Shaping a minibinder for a Leptospira GHMP kinase

The target, a GHMP kinase N-terminal domain protein from Leptospira interrogans: MSSILQYSIRVPGTSANLGPGFDLFGLAFRIYNQFQFQFLPGKEFKTSVKGMETLPFGPDEDLVLSSYRSYFKRFLSGKEIIPYSLLMDLKLPMKGGLGSSASAAVAGVCSARFVHKKFYPEISIPKENEFLFHLGQIEGHPDNTIPAYLGGFVFSYFNGNRLEFVQKKISKESTLFFDRAEFRNFYSSI

The starting binder, 66 residues long: MLTEKQKKAFAKILKKAKKVKSLKDVLKLIKELIDLFEDDDEGFIKYFGKLMNPDFRKKLEKLLKQ

Here is the predicted structure of the unmutated complex.
């Protein structure tokens, strides 16, 4: 058997730094990290970054892998975690609050859901809100991961075991414009 | 530029913002703002900034502690 199951996803950068008490809001940009997975049952996990000889994070800091495993732990308990070979094309700065960690969390849980559908179809996938709740919990707050997954502007919060949200889709004709008190300082300088 | 209808609607949003008591109230308020600027992303972002004044930010901080 020579066919290899592949999954590619690009995840936008986000800004959630709206000031104190505003961990509920996030805005996705049109700058993306790209993640290319090949799923390799019976093999080992491998990860590389385009244009780098070594990973820009330590082995205990691989948020794609930890997010991927967390999906299995939550929704596929007791099932074999399918290894992958991952190539990342990182366009977001690793620092600066533009959601590079959130992009990794999104890539991890989305690829795990894809594997769920393909390798364990007998187990129902989580409903969208259950999936969103899990995704929002990865970093302890939903303000980067949820807008990175949904796109646009998102207000969200945890209500018990649910993620409540509203979304404003941003027109493709809008380039990078966003405006708020702290938005204004960041985005109007563009 | 806002129409007179939009100006009145935003004034009502600001009035409601002073009376929010829960994150559910905030969610409803943000949805009203989204609907007001349905096809105007720049207007939405501008007026979201005006909604996020210091008094409203303090209310949000208190609600997050509940």

The binder's second helix lies along target strand residues F25, F155, Y157 and E164 to V166. A loop and the third helix meet target F153 and K168 to S174, while the fourth helix covers the target loop from G21 to L24. Every structure and binding effect described here is a computational prediction, not a measurement.

Replacements are always in the binder. Each mutant is built on the running best and compared with it, beginning with the starting design.

Problem. Binder loop residue E38 hydrogen-bonds through its backbone to target K168. Would E38Y be predicted to mature affinity?

Solution. No, predicted affinity erodes sharply, and the mutant cannot be placed on the target with confidence. Tyrosine could make the same backbone bond, so that contact does not explain the loss. Removing a negative charge near a lysine may contribute.

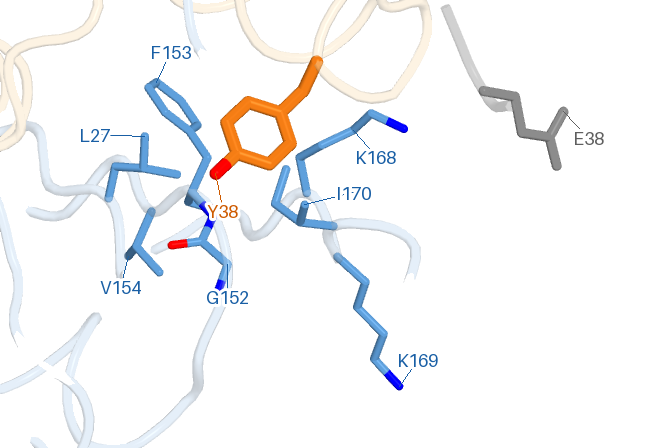
E38Y laid onto the earlier design's pose near target F153, K168 and I170, with the old side chain gray, the new one orange and the target blue. Throughout, dashed lines are the polar contacts of just the one model drawn; a bond that most other predictions lack is treated as absent in the text.

Problem. D39, in the same binder loop, only grazes target K168. Suppose someone swaps in D39Y. Is that a predicted upgrade for binding?

Solution. No, a large predicted downgrade. Y39 finds no lasting partner, and the binder settles differently. So faint an original contact explains little, though aspartate may help shape the loop.

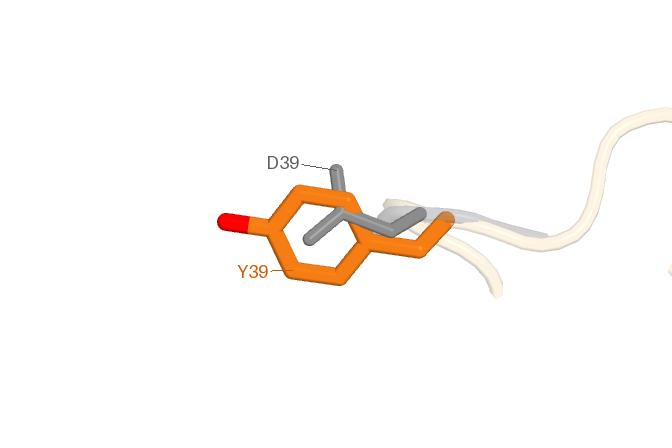
D39Y, with no target residue close enough to be drawn.

Problem. Binder loop residue M52 touches target F22 and F25. In the fourth helix, R57 touches F22 and E61 touches G21. Quick check on M52S+R57Y+E61Y: predicted gain, loss or wash?

Solution. A loss. Y57 hydrogen-bonds to the backbone of target L18 and meets G19, P20 and F25, but S52 and Y61 make no consistent contact. Losing methionine's cover over the phenylalanines could be costly, although the replacements cannot be judged separately.

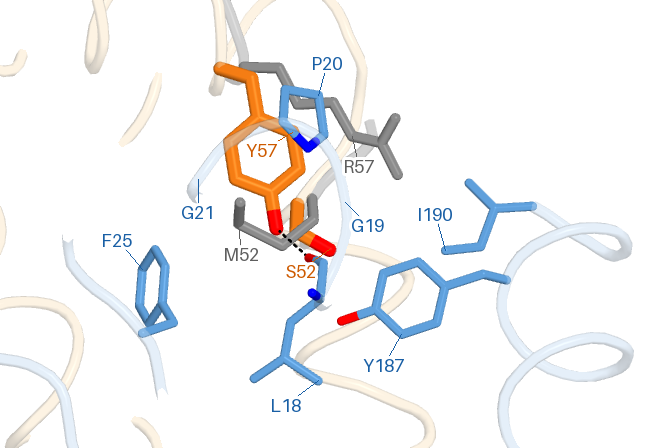
R57Y and M52S near target L18 to G21 and F25.

Problem. F48, in the binder's third helix, rests against target L18, F25 and F153. Is F48Y predicted to improve on the running best?

Solution. No, it is on par. The binder repositions, with Y48 against target F22 and F25. Binder M52 loses those rings, and binder L60 takes over from binder L27 at target F155. The rearrangement seems to trade contacts evenly, and F48 stays.

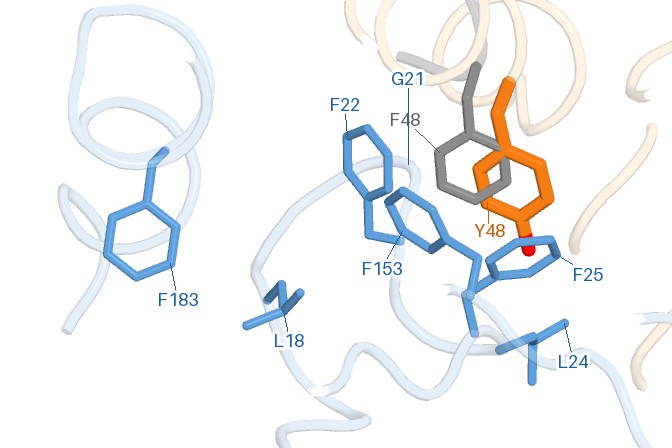
F48Y among target L18, F22, F25 and F153.

Problem. Binder L27, in the second helix, spans target F155, Y157 and E164 to V166. Binder I45, in the third, touches target F178, and R57 touches F22. Would L27Y+I45V+R57L count as affinity-maturing in the model?

Solution. No, predicted affinity erodes. Y27 keeps its neighbors except E164, V45 still reaches F178, and L57 meets G21 and F22. These modest differences neither explain the loss nor single out a replacement.

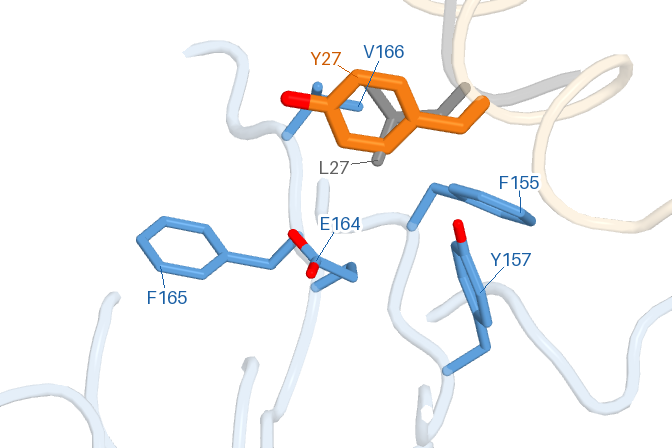
L27Y beside target F155, Y157 and E164 to V166.

Problem. I30, in the binder's second helix, nestles among target F25, F155 and V166. Suppose I30R goes in. Should we expect an upgrade for binding?

Solution. No, a steep predicted downgrade, with no reliable bound arrangement. Arginine probably forces a charge into an oily patch that offers nothing to compensate for lost water.

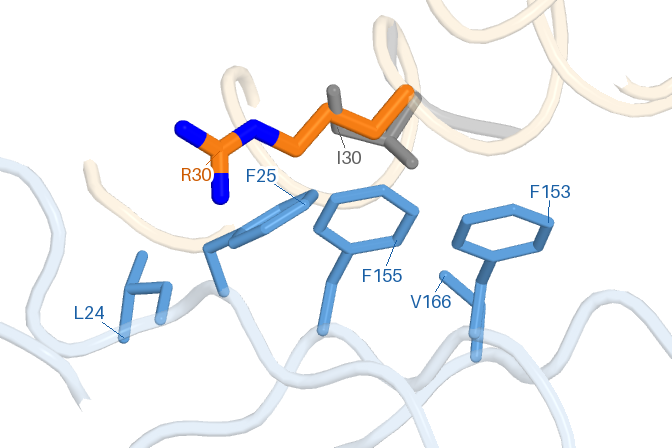
I30R near target F25, F153, F155 and V166.

Problem. L64, near the end of the binder's fourth helix, touches target G21 and L24. For L64E, is the prediction gain, loss or wash?

Solution. A gain, and this mutant becomes the running best. E64 still leans on L24 but sits close to the like charge of target D23, so the contacts do not explain the benefit. Perhaps this edge position is wet enough to prefer a polar residue.

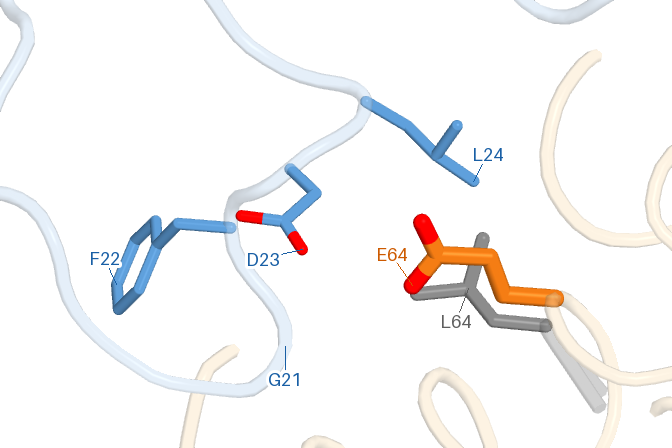
L64E beside target G21, F22, D23 and L24.

Problem. With E64 in place, binder F48 touches target F25, F153 and F186. Does F48Y now improve on the running best for predicted binding?

Solution. No, it is a step backward. Y48 keeps only F153, binder I30 loses target F25, and binder M52 again loses F22 and F25. The hydroxyl seems to disturb this aromatic cluster both times, but here no new contacts make up for it.

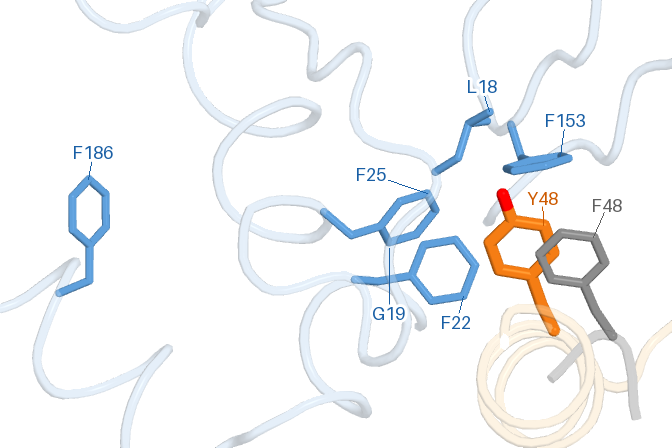
F48Y near target F22, F25, F153 and F186.

Problem. F44, in the binder's third helix, lies against target F153 and K168. Would F44W be expected to mature affinity?

Solution. No, it erodes predicted affinity. W44 keeps both partners, but binder F37 loses its backbone hydrogen bond to K168, and binder E61 leaves target P20. The larger ring may nudge the binder out of position.

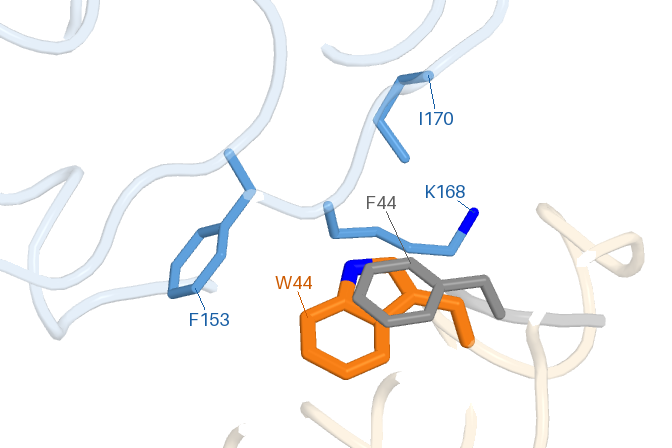
F44W beside target F153, K168 and I170.

Problem. Binder F44 touches target F153 and K168, G49 in the same helix skims target F186 and I190, and R57 touches target F22 while hydrogen-bonding to the P20 backbone. Would swapping in F44W+G49L+R57L be a computed upgrade?

Solution. No, a large downgrade. W44 keeps its partners, L49 gains no stable one, and L57 holds F22 without the hydrogen bond. Binder D41 also loses its bond to target S174. F44W alone costs less, suggesting that one or both of the other replacements add to the harm.

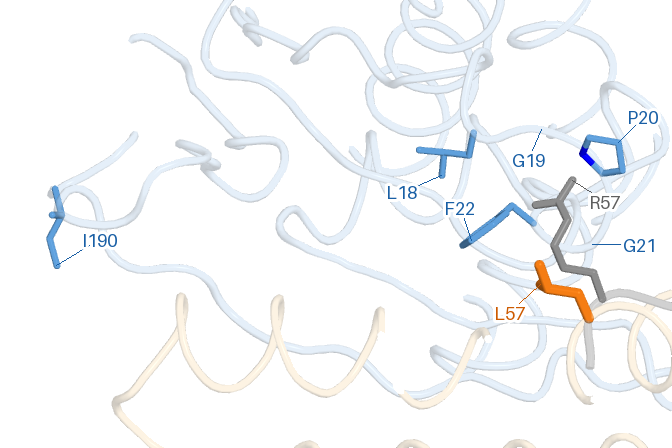
R57L near target L18 to F22 and I190.

Problem. I34, in the binder's second helix, touches target V166 and K168. Quick check on I34E: gain, loss or wash in predicted binding?

Solution. A heavy loss, and the complex can no longer be modelled with confidence. Pairing with K168 might look attractive, but the position probably needs a nonpolar group against the lysine's hydrocarbon stem.

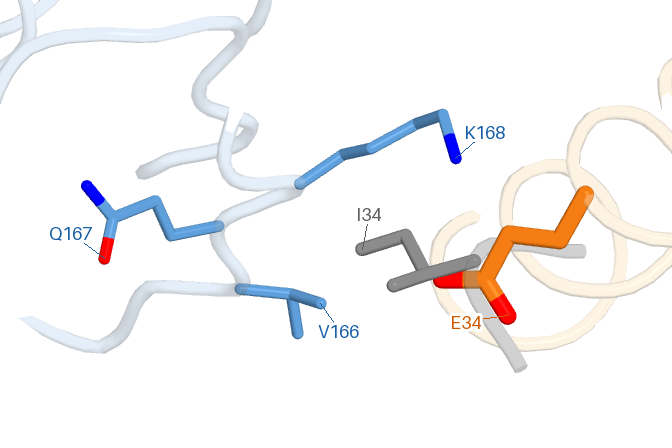
I34E beside target V166, Q167 and K168.

Problem. Binder I45 now touches target F178 and F186. Is I45F a predicted improvement over the running best?

Solution. Yes, an improvement, and it joins L64E in the running best. F45 reaches target F153, I170, F177 and F186. The ring likely fills this hydrophobic hollow more fully, outweighing losses such as binder I30's contact with target F155 and binder E38's backbone bond to K168.

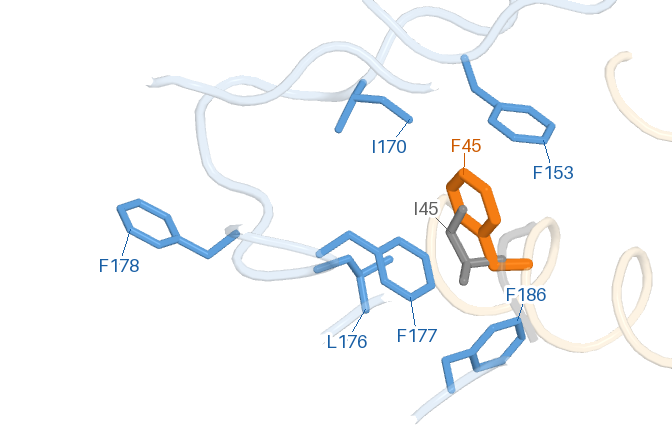
I45F among target F153, I170, F177, F178 and F186.

Problem. Binder L27 still spans target F155, Y157 and E164 to V166. Would L27K be considered affinity-maturing in the prediction?

Solution. No, predicted affinity stays flat, so it is not adopted here. K27 forms a salt bridge with E164 while its stem touches F155, Y157 and V166. The ion pair may just offset leucine's better nonpolar fit.

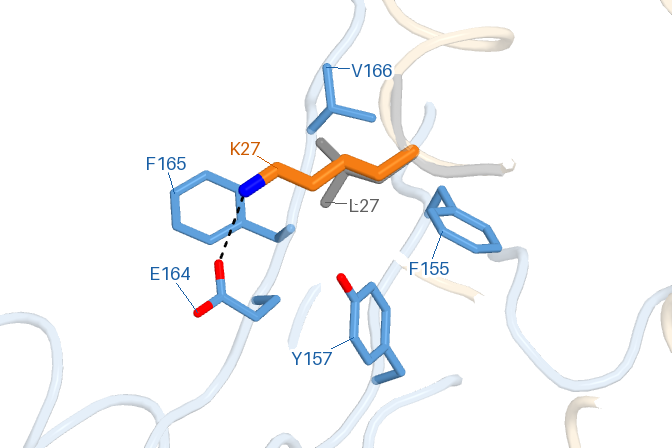
L27K beside target F155, Y157, E164 and V166.

Problem. Binder I34 sits against target V166 and K168. Suppose someone substitutes I34V. Is binding predicted to get an upgrade?

Solution. No, more of a wash, and the running best stands. V34 keeps K168 but lets go of V166, while binder I30 regains target F155. Unlike glutamate, valine preserves the nonpolar character, which seems to matter more than full size.

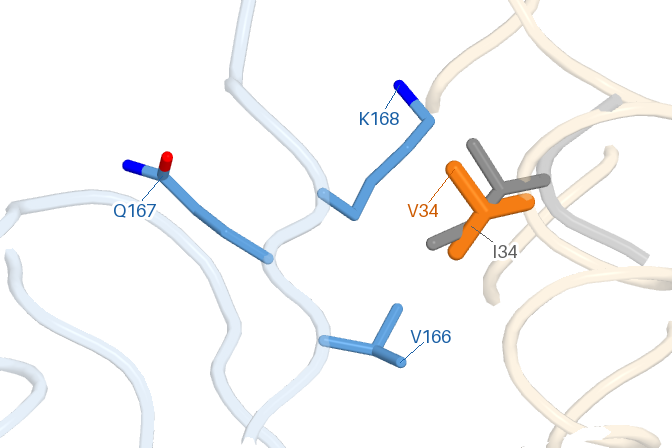
I34V next to target V166, Q167 and K168.

Problem. Binder L27 covers target F155, Y157 and E164 to V166, I34 touches V166 and K168, and R57 touches F22. What is predicted for L27K+I34V+R57T: gain, loss or wash?

Solution. A gain, and all three are carried forward. K27 pairs with target E164, V34 holds K168 and T57 holds F22. Binder L60 moves from target G21 onto F22 and L24, and binder I30 recovers F155. L27K and I34V are each neutral alone, but R57T is never tried alone, so the benefit could come from threonine or from the combination.

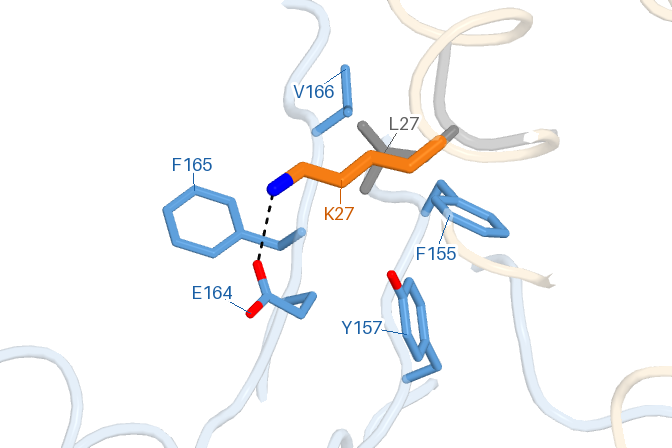
L27K with target F155, Y157 and E164 to V166.

The best design overall is L27K+I34V+I45F+R57T+L64E. It has a confidently modelled interface and is predicted to bind far better than the start.

Its sequence: MLTEKQKKAFAKILKKAKKVKSLKDVKKLIKELVDLFEDDDEGFFKYFGKLMNPDFTKKLEKLEKQ

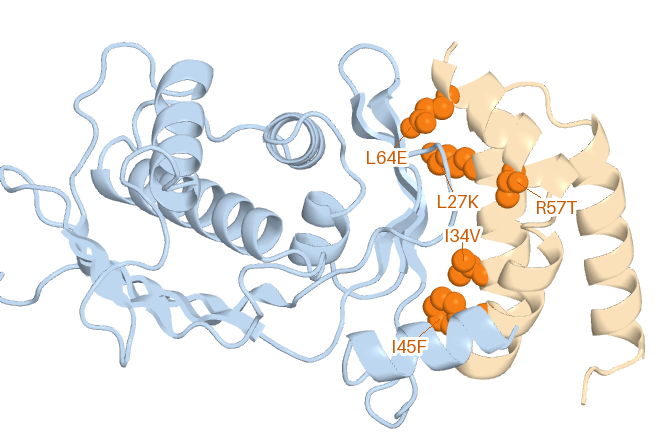
The whole final complex, with the target pale blue, the binder pale orange and the side chains that differ from the start as orange spheres.

The predictions favor a hydrophobic center. Binder I30 covers target F25, F155 and V166, and position 34 takes isoleucine or valine beside target K168. Phenylalanine is favored at binder positions 44, 45 and 48 around target F153, with F45 extending to I170, F177 and F186. Binder M52 and L60 cover target F22 and F25, though neither is tested alone.

Around that center, the models accept polar side chains: binder K27 paired with target E164, T57 beside F22, and E64 beside L24. Binder D41, never replaced, forms a salt bridge with target K168 and a hydrogen bond to the S171 backbone.

The predictions argue against arginine at binder position 30, glutamate at 34, tryptophan at 44 and tyrosine at 48, which at best breaks even. They also favor keeping the acidic loop residues E38 and D39, where tyrosine is very costly despite their sparse contacts with the target.